# Editing a nanobody against a DUF6894 protein

The target is a DUF6894 domain-containing protein from Methylobacteriaceae, possibly just one domain of it.

Target sequence: MPRYFFDTHDGEFHRDDEGSEQADFEAARKEAMIFLPEVARWEIPKDGDHRSFSVFVRDESGAIVYTGTLTYSGLRLTSAG

Starting nanobody: QVQLVESGGGMVQPGGSLRLSCAASGFTSHISFMSWVRRAPGKGPEWVSTIDQSRGRTYYADSVKGRFTISRDNAKNTLYLQMNSLKPEDTALYYCARYGVGSYDPDARDYWGQGTQVTVSS

The target's site has a helical part, including Glu31, Phe35, Glu38, Trp42 and Glu43, and a strand-and-loop part, including Phe6, Asp10, His14, Asp16 and Ser20. Numbering runs sequentially along each chain and follows no antibody scheme.

All structures and binding changes here are computed, not measured. Each mutant is made from the best binder so far, the working design, and compared with it.

## 1. R55K

Arg55, in the binder's CDR2 loop, hydrogen-bonds to target Thr8 and rests against His14 and Phe35. With R55K, predicted binding probably persists unchanged, and the working design keeps arginine.

The mutant cannot be placed reliably, so its contacts are unknown. Retaining the positive charge may be enough at this acidic site.

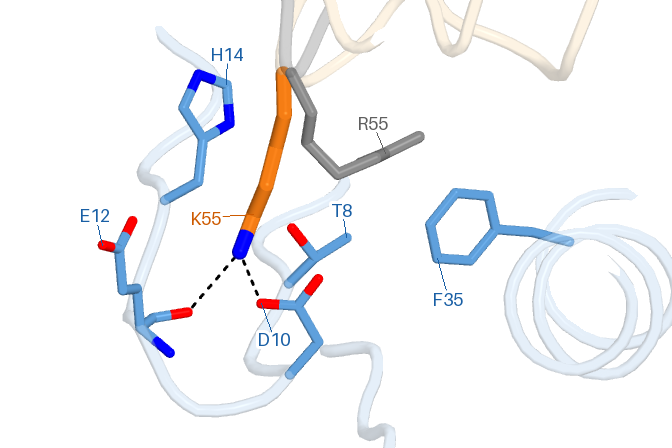
R55K, with the old side chain gray, the new one orange, and target Thr8, Asp10, His14 and Phe35 blue. In every panel, a dashed line is a polar contact in that particular model; some don't hold up in repeat predictions, and the text doesn't count them.

## 2. Y59F

Binder Tyr59, in CDR2, lies against target Trp42 and Lys46 and hydrogen-bonds to Glu43. In predicted binding, Y59F makes the binder inferior to the working design, so tyrosine stays.

The modelled pose is too uncertain to read. Phenylalanine lacks only the hydroxyl, which suggests that the bond to target Glu43 matters.

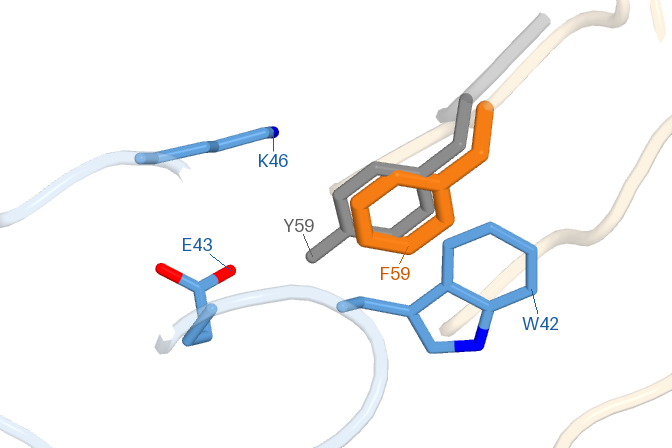
Y59F beside target Trp42, Glu43 and Lys46.

## 3. H30T

Binder His30, in CDR1, hydrogen-bonds to target Asp16 and touches Glu18 and Gly19. The prediction flags H30T for a large affinity gain, and this mutant becomes the working design.

Threonine keeps those contacts, nestles against target Asp16, and bonds to Ser20 through both its side chain and its backbone. A short hydroxyl-bearing residue seems to fit this loop better than a bulky ring. Elsewhere, binder Arg55 gains a salt bridge to target Asp10 and binder Ser54 a backbone bond to target His14, while contacts with target Phe35 and Glu38 are lost.

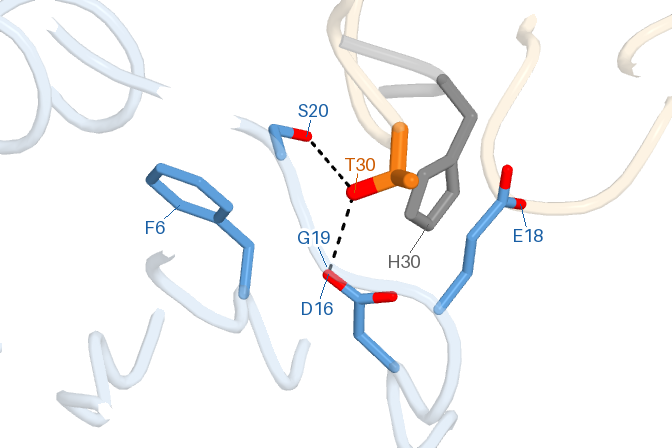
H30T with target Asp16, Glu18, Gly19 and Ser20.

## 4. S54I

Binder Ser54, in CDR2, bonds through its backbone to target His14. The S54I mutant is predicted to lose affinity and is set aside.

Isoleucine reaches target Phe6, but the backbone bond disappears, and binder Thr30 loses its hold on target Asp16. The larger, branched side chain may shift the binder, costing more than the new hydrophobic contact returns.

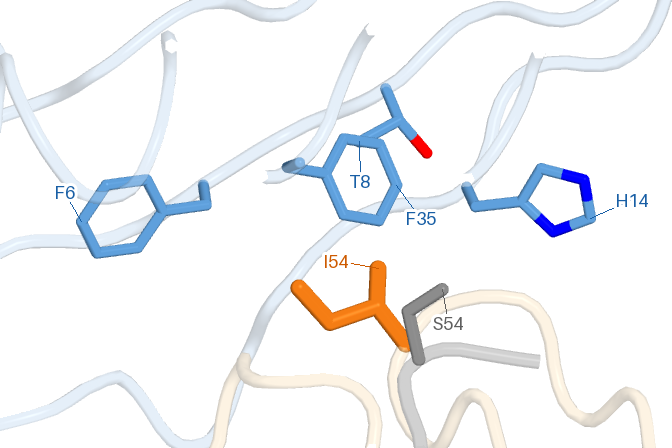
S54I near target Phe6, Thr8, His14 and Phe35.

## 5. F33I

Binder Phe33, in CDR1, sits against target Phe35, Glu38, Val39 and Trp42. In the modelled complex, F33I sharply reduces affinity, so phenylalanine stays.

Isoleucine still touches target Phe35 and Glu38 but misses Val39 and Trp42, and CDR2 loses hydrogen bonds. The broad aromatic ring apparently spans a patch that a shorter hydrophobic group cannot cover.

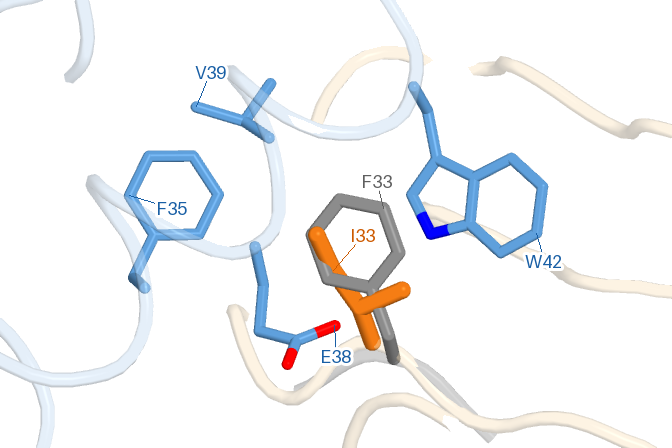
F33I facing target Phe35, Glu38, Val39 and Trp42.

## 6. Y99L

Binder Tyr99, in CDR3, leans on target Ile34 and Glu38. With Y99L, binding is predicted to improve, and the edit joins H30T in the working design.

Leucine makes no lasting contact with the target, so the contacts do not explain the gain. A smaller residue might let CDR3 settle more easily.

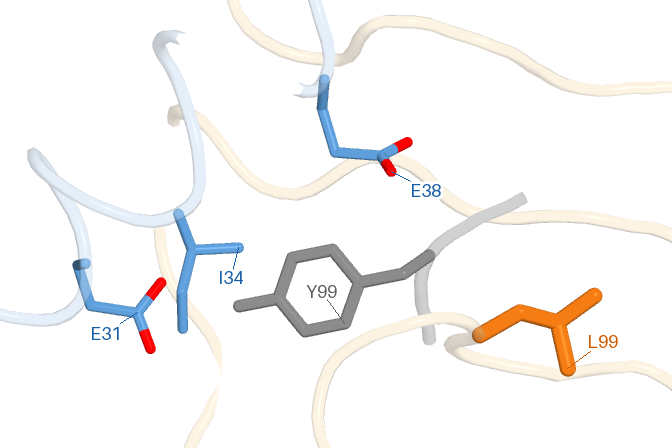
Y99L with target Glu31, Ile34 and Glu38.

## 7. S54A

Binder Ser54 still makes its backbone bond to target His14. In computed binding, S54A leaves the binder on par with the working design, and serine is kept.

Alanine preserves that bond, although binder Arg55 loses its bonds to the backbone of target Thr8 and Glu12. Taken with S54I, this suggests that small size matters more here than the hydroxyl.

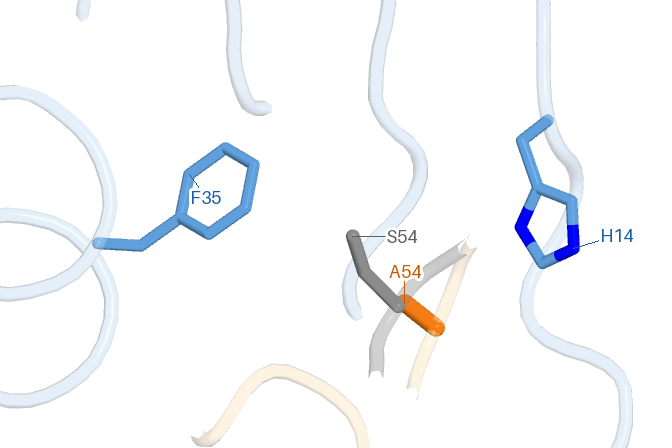
S54A beside target His14 and Phe35.

## 8. S103P

Binder Ser103, in CDR3, has no stable contact with the target. The prediction flags S103P for a possible affinity loss, and the edit is dropped.

Proline makes no stable contact either, leaving the loss unexplained. Its ring restricts the backbone and removes an amide hydrogen, which could disturb the loop's shape.

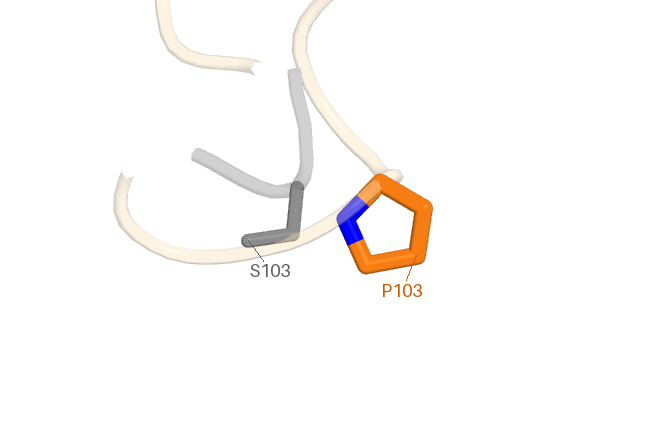
S103P, with no target residue near enough to draw.

## 9. S29Y

Binder Ser29, in CDR1, hydrogen-bonds to target Glu31. The S29Y mutant is expected to lose a great deal of affinity and is not kept.

Tyrosine finds no lasting partner. Binder Thr28 picks up target Gln22 and Glu31, but binder Thr30 loses contacts with target Asp16, Gly19 and Ser20, and binder Asp52 approaches the like-charged target Asp10. The large ring plausibly pushes CDR1 out of position.

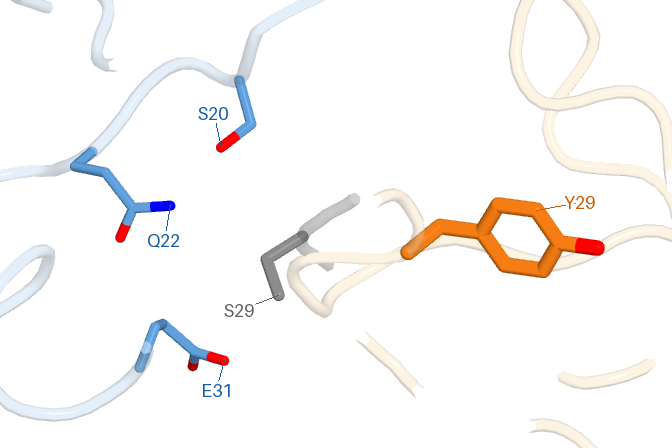
S29Y near target Ser20, Gln22 and Glu31.

## 10. S32A

Binder Ser32, in CDR1, only grazes target Glu31. In the modelled complex, S32A enhances affinity, and the working design becomes H30T/S32A/Y99L.

Alanine has no persistent target contact, so the cause is unclear. Removing a poorly paired hydroxyl may lower the cost of shedding water.

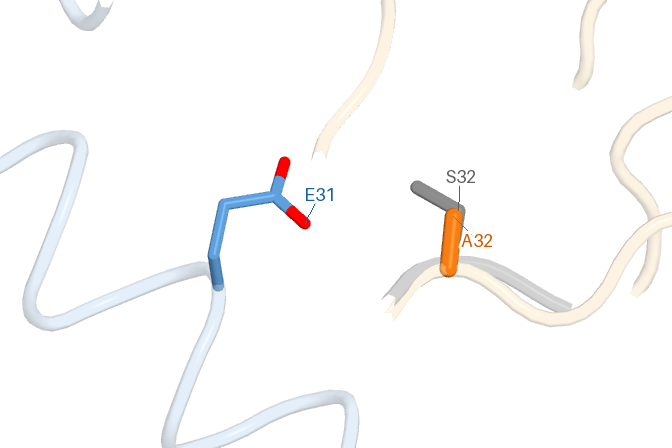
S32A next to target Glu31.

## 11. S54A

This edit now meets a binder carrying Ala32, in which the Ser54 backbone again bonds to target His14. With S54A, predicted binding stays about the same, and serine remains.

As before, alanine holds that bond while binder Arg55 releases the backbone of target Thr8 and Glu12. The hydroxyl looks dispensable in both settings.

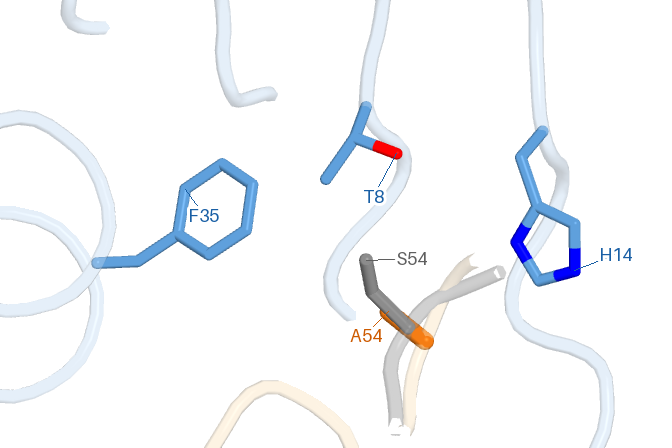
S54A with target Thr8, His14 and Phe35.

## 12. Y59D

Binder Tyr59 touches target Trp42 and Lys46 and bonds to Glu43. In predicted binding, Y59D puts the binder below the working design, which is unchanged.

Aspartate still touches target Trp42 and forms a salt bridge with Lys46, but loses the Glu43 bond. Binder Arg55 pairs with that glutamate and gives up its bonds to target Thr8 and Glu12. The new salt bridges apparently do not repay these losses.

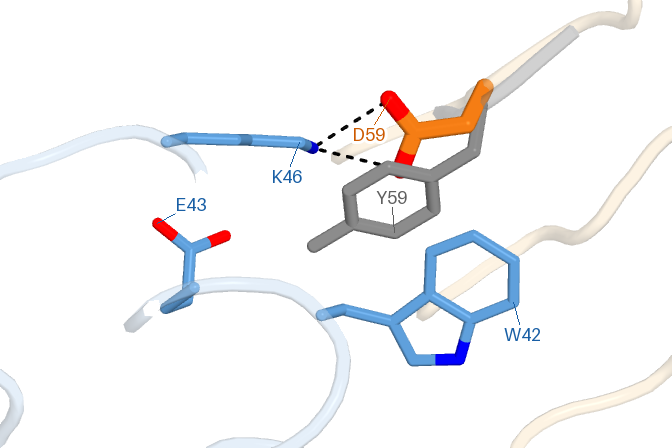
Y59D facing target Trp42, Glu43 and Lys46.

## 13. T30H

Binder Thr30 hydrogen-bonds to target Asp16 and Ser20 and lies against Glu18 and Gly19. The prediction flags T30H for a large affinity loss, so threonine stays.

Histidine bonds to target Glu18 and the Gly19 backbone, and its own backbone still holds Ser20, but the side-chain bonds to Asp16 and Ser20 are gone. This reversal of mutant 3 supports the idea that threonine fits the loop closely.

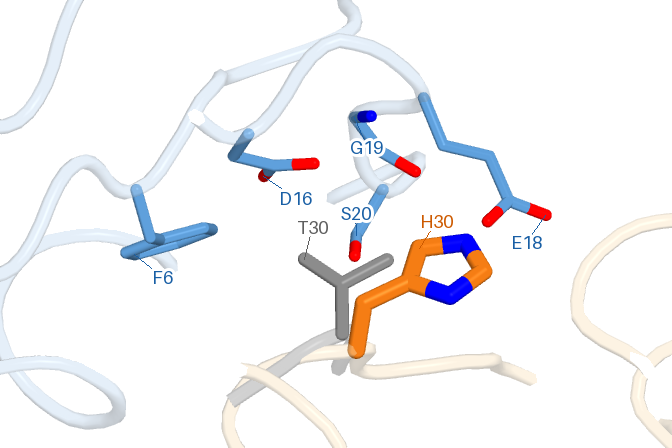
T30H beside target Asp16, Glu18, Gly19 and Ser20.

## 14. F33K

Binder Phe33 covers target Phe35, Glu38, Val39 and Trp42. The F33K mutant is predicted to lose affinity heavily and is discarded.

No dependable pose emerges. Lysine could in principle pair with target Glu38, but a flexible, charged chain is probably a poor substitute for a ring on this mostly hydrophobic patch.

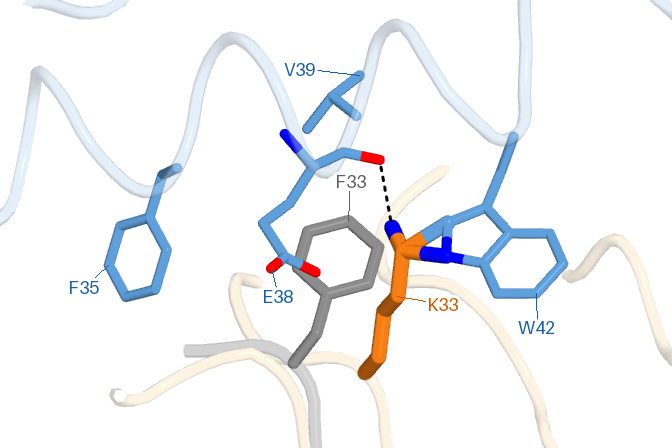
F33K with target Phe35, Glu38, Val39 and Trp42.

## 15. A108L

Binder Ala108, in CDR3, just brushes target Ile34. In the modelled complex, A108L is roughly affinity-neutral, and alanine is retained.

Leucine rests against target Lys30 and Ile34. The added contact brings no evident benefit, perhaps because fixing a longer side chain in place offsets it.

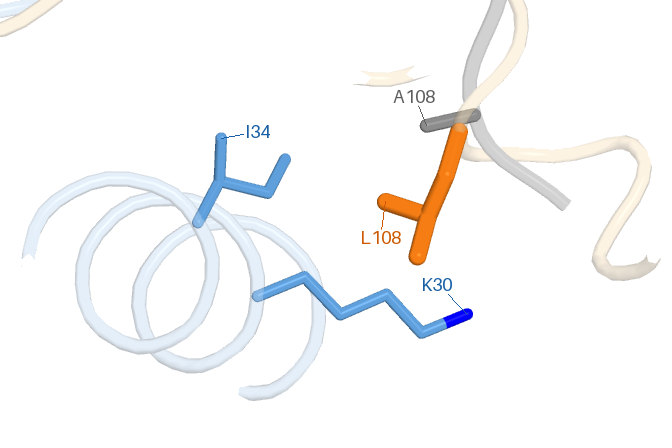
A108L near target Lys30 and Ile34.

## 16. Y59V

Binder Tyr59 spans target Trp42, Glu43 and Lys46. With Y59V, binding is expected to deteriorate, and tyrosine stays.

Valine keeps only target Trp42, and binder Arg55 again trades its bonds to target Thr8 and Glu12 for Glu43. Phenylalanine, aspartate and valine all lack tyrosine's far-reaching hydroxyl, a plausible common cause of their predicted losses.

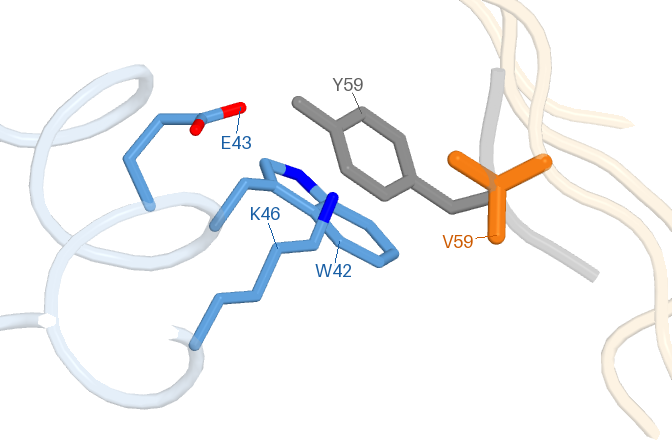
Y59V with target Trp42, Glu43 and Lys46.

## What the target wants from a binder

The best design is H30T/S32A/Y99L. Its predicted binding is far better than the starting nanobody's, and its interface is modelled with moderate confidence.

Final sequence: QVQLVESGGGMVQPGGSLRLSCAASGFTSTIAFMSWVRRAPGKGPEWVSTIDQSRGRTYYADSVKGRFTISRDNAKNTLYLQMNSLKPEDTALYYCARLGVGSYDPDARDYWGQGTQVTVSS

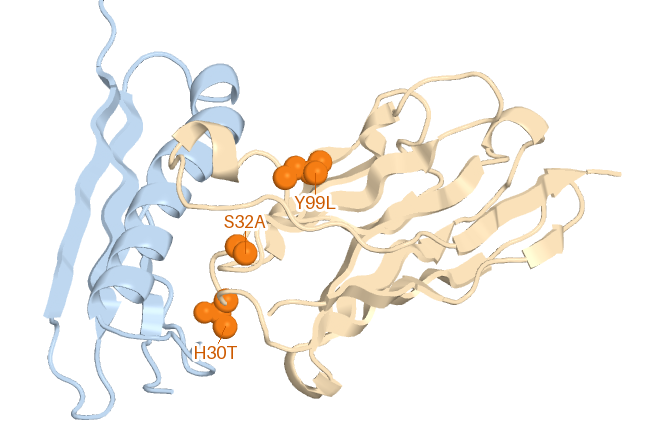
The final complex, with the target pale blue, the binder pale orange and the H30T/S32A/Y99L side chains as orange spheres.

On the helical part of the site, the predictions favor aromatic residues: binder Phe33 across target Phe35, Val39 and Trp42, and binder Tyr59 against target Trp42 with a bond to Glu43. On the loop from target Asp16 to Ser20, they favor the binder's compact, hydrogen-bonding Thr30.

Complementary charges surround these anchors. Binder Arg55, Arg57, Arg72 and Arg98 pair with target carboxylates, and binder Asp105 and Asp107 with target Lys30. Of these, only position 55 is tested, and lysine does about as well there.

The predictions also favor alanine at binder position 32 and leucine at 99, though neither holds the target directly, and serine or alanine at 54. They argue against bulky residues at 29, 30 and 54, proline at 103, and giving up the ring at 33 or the hydroxyl at 59.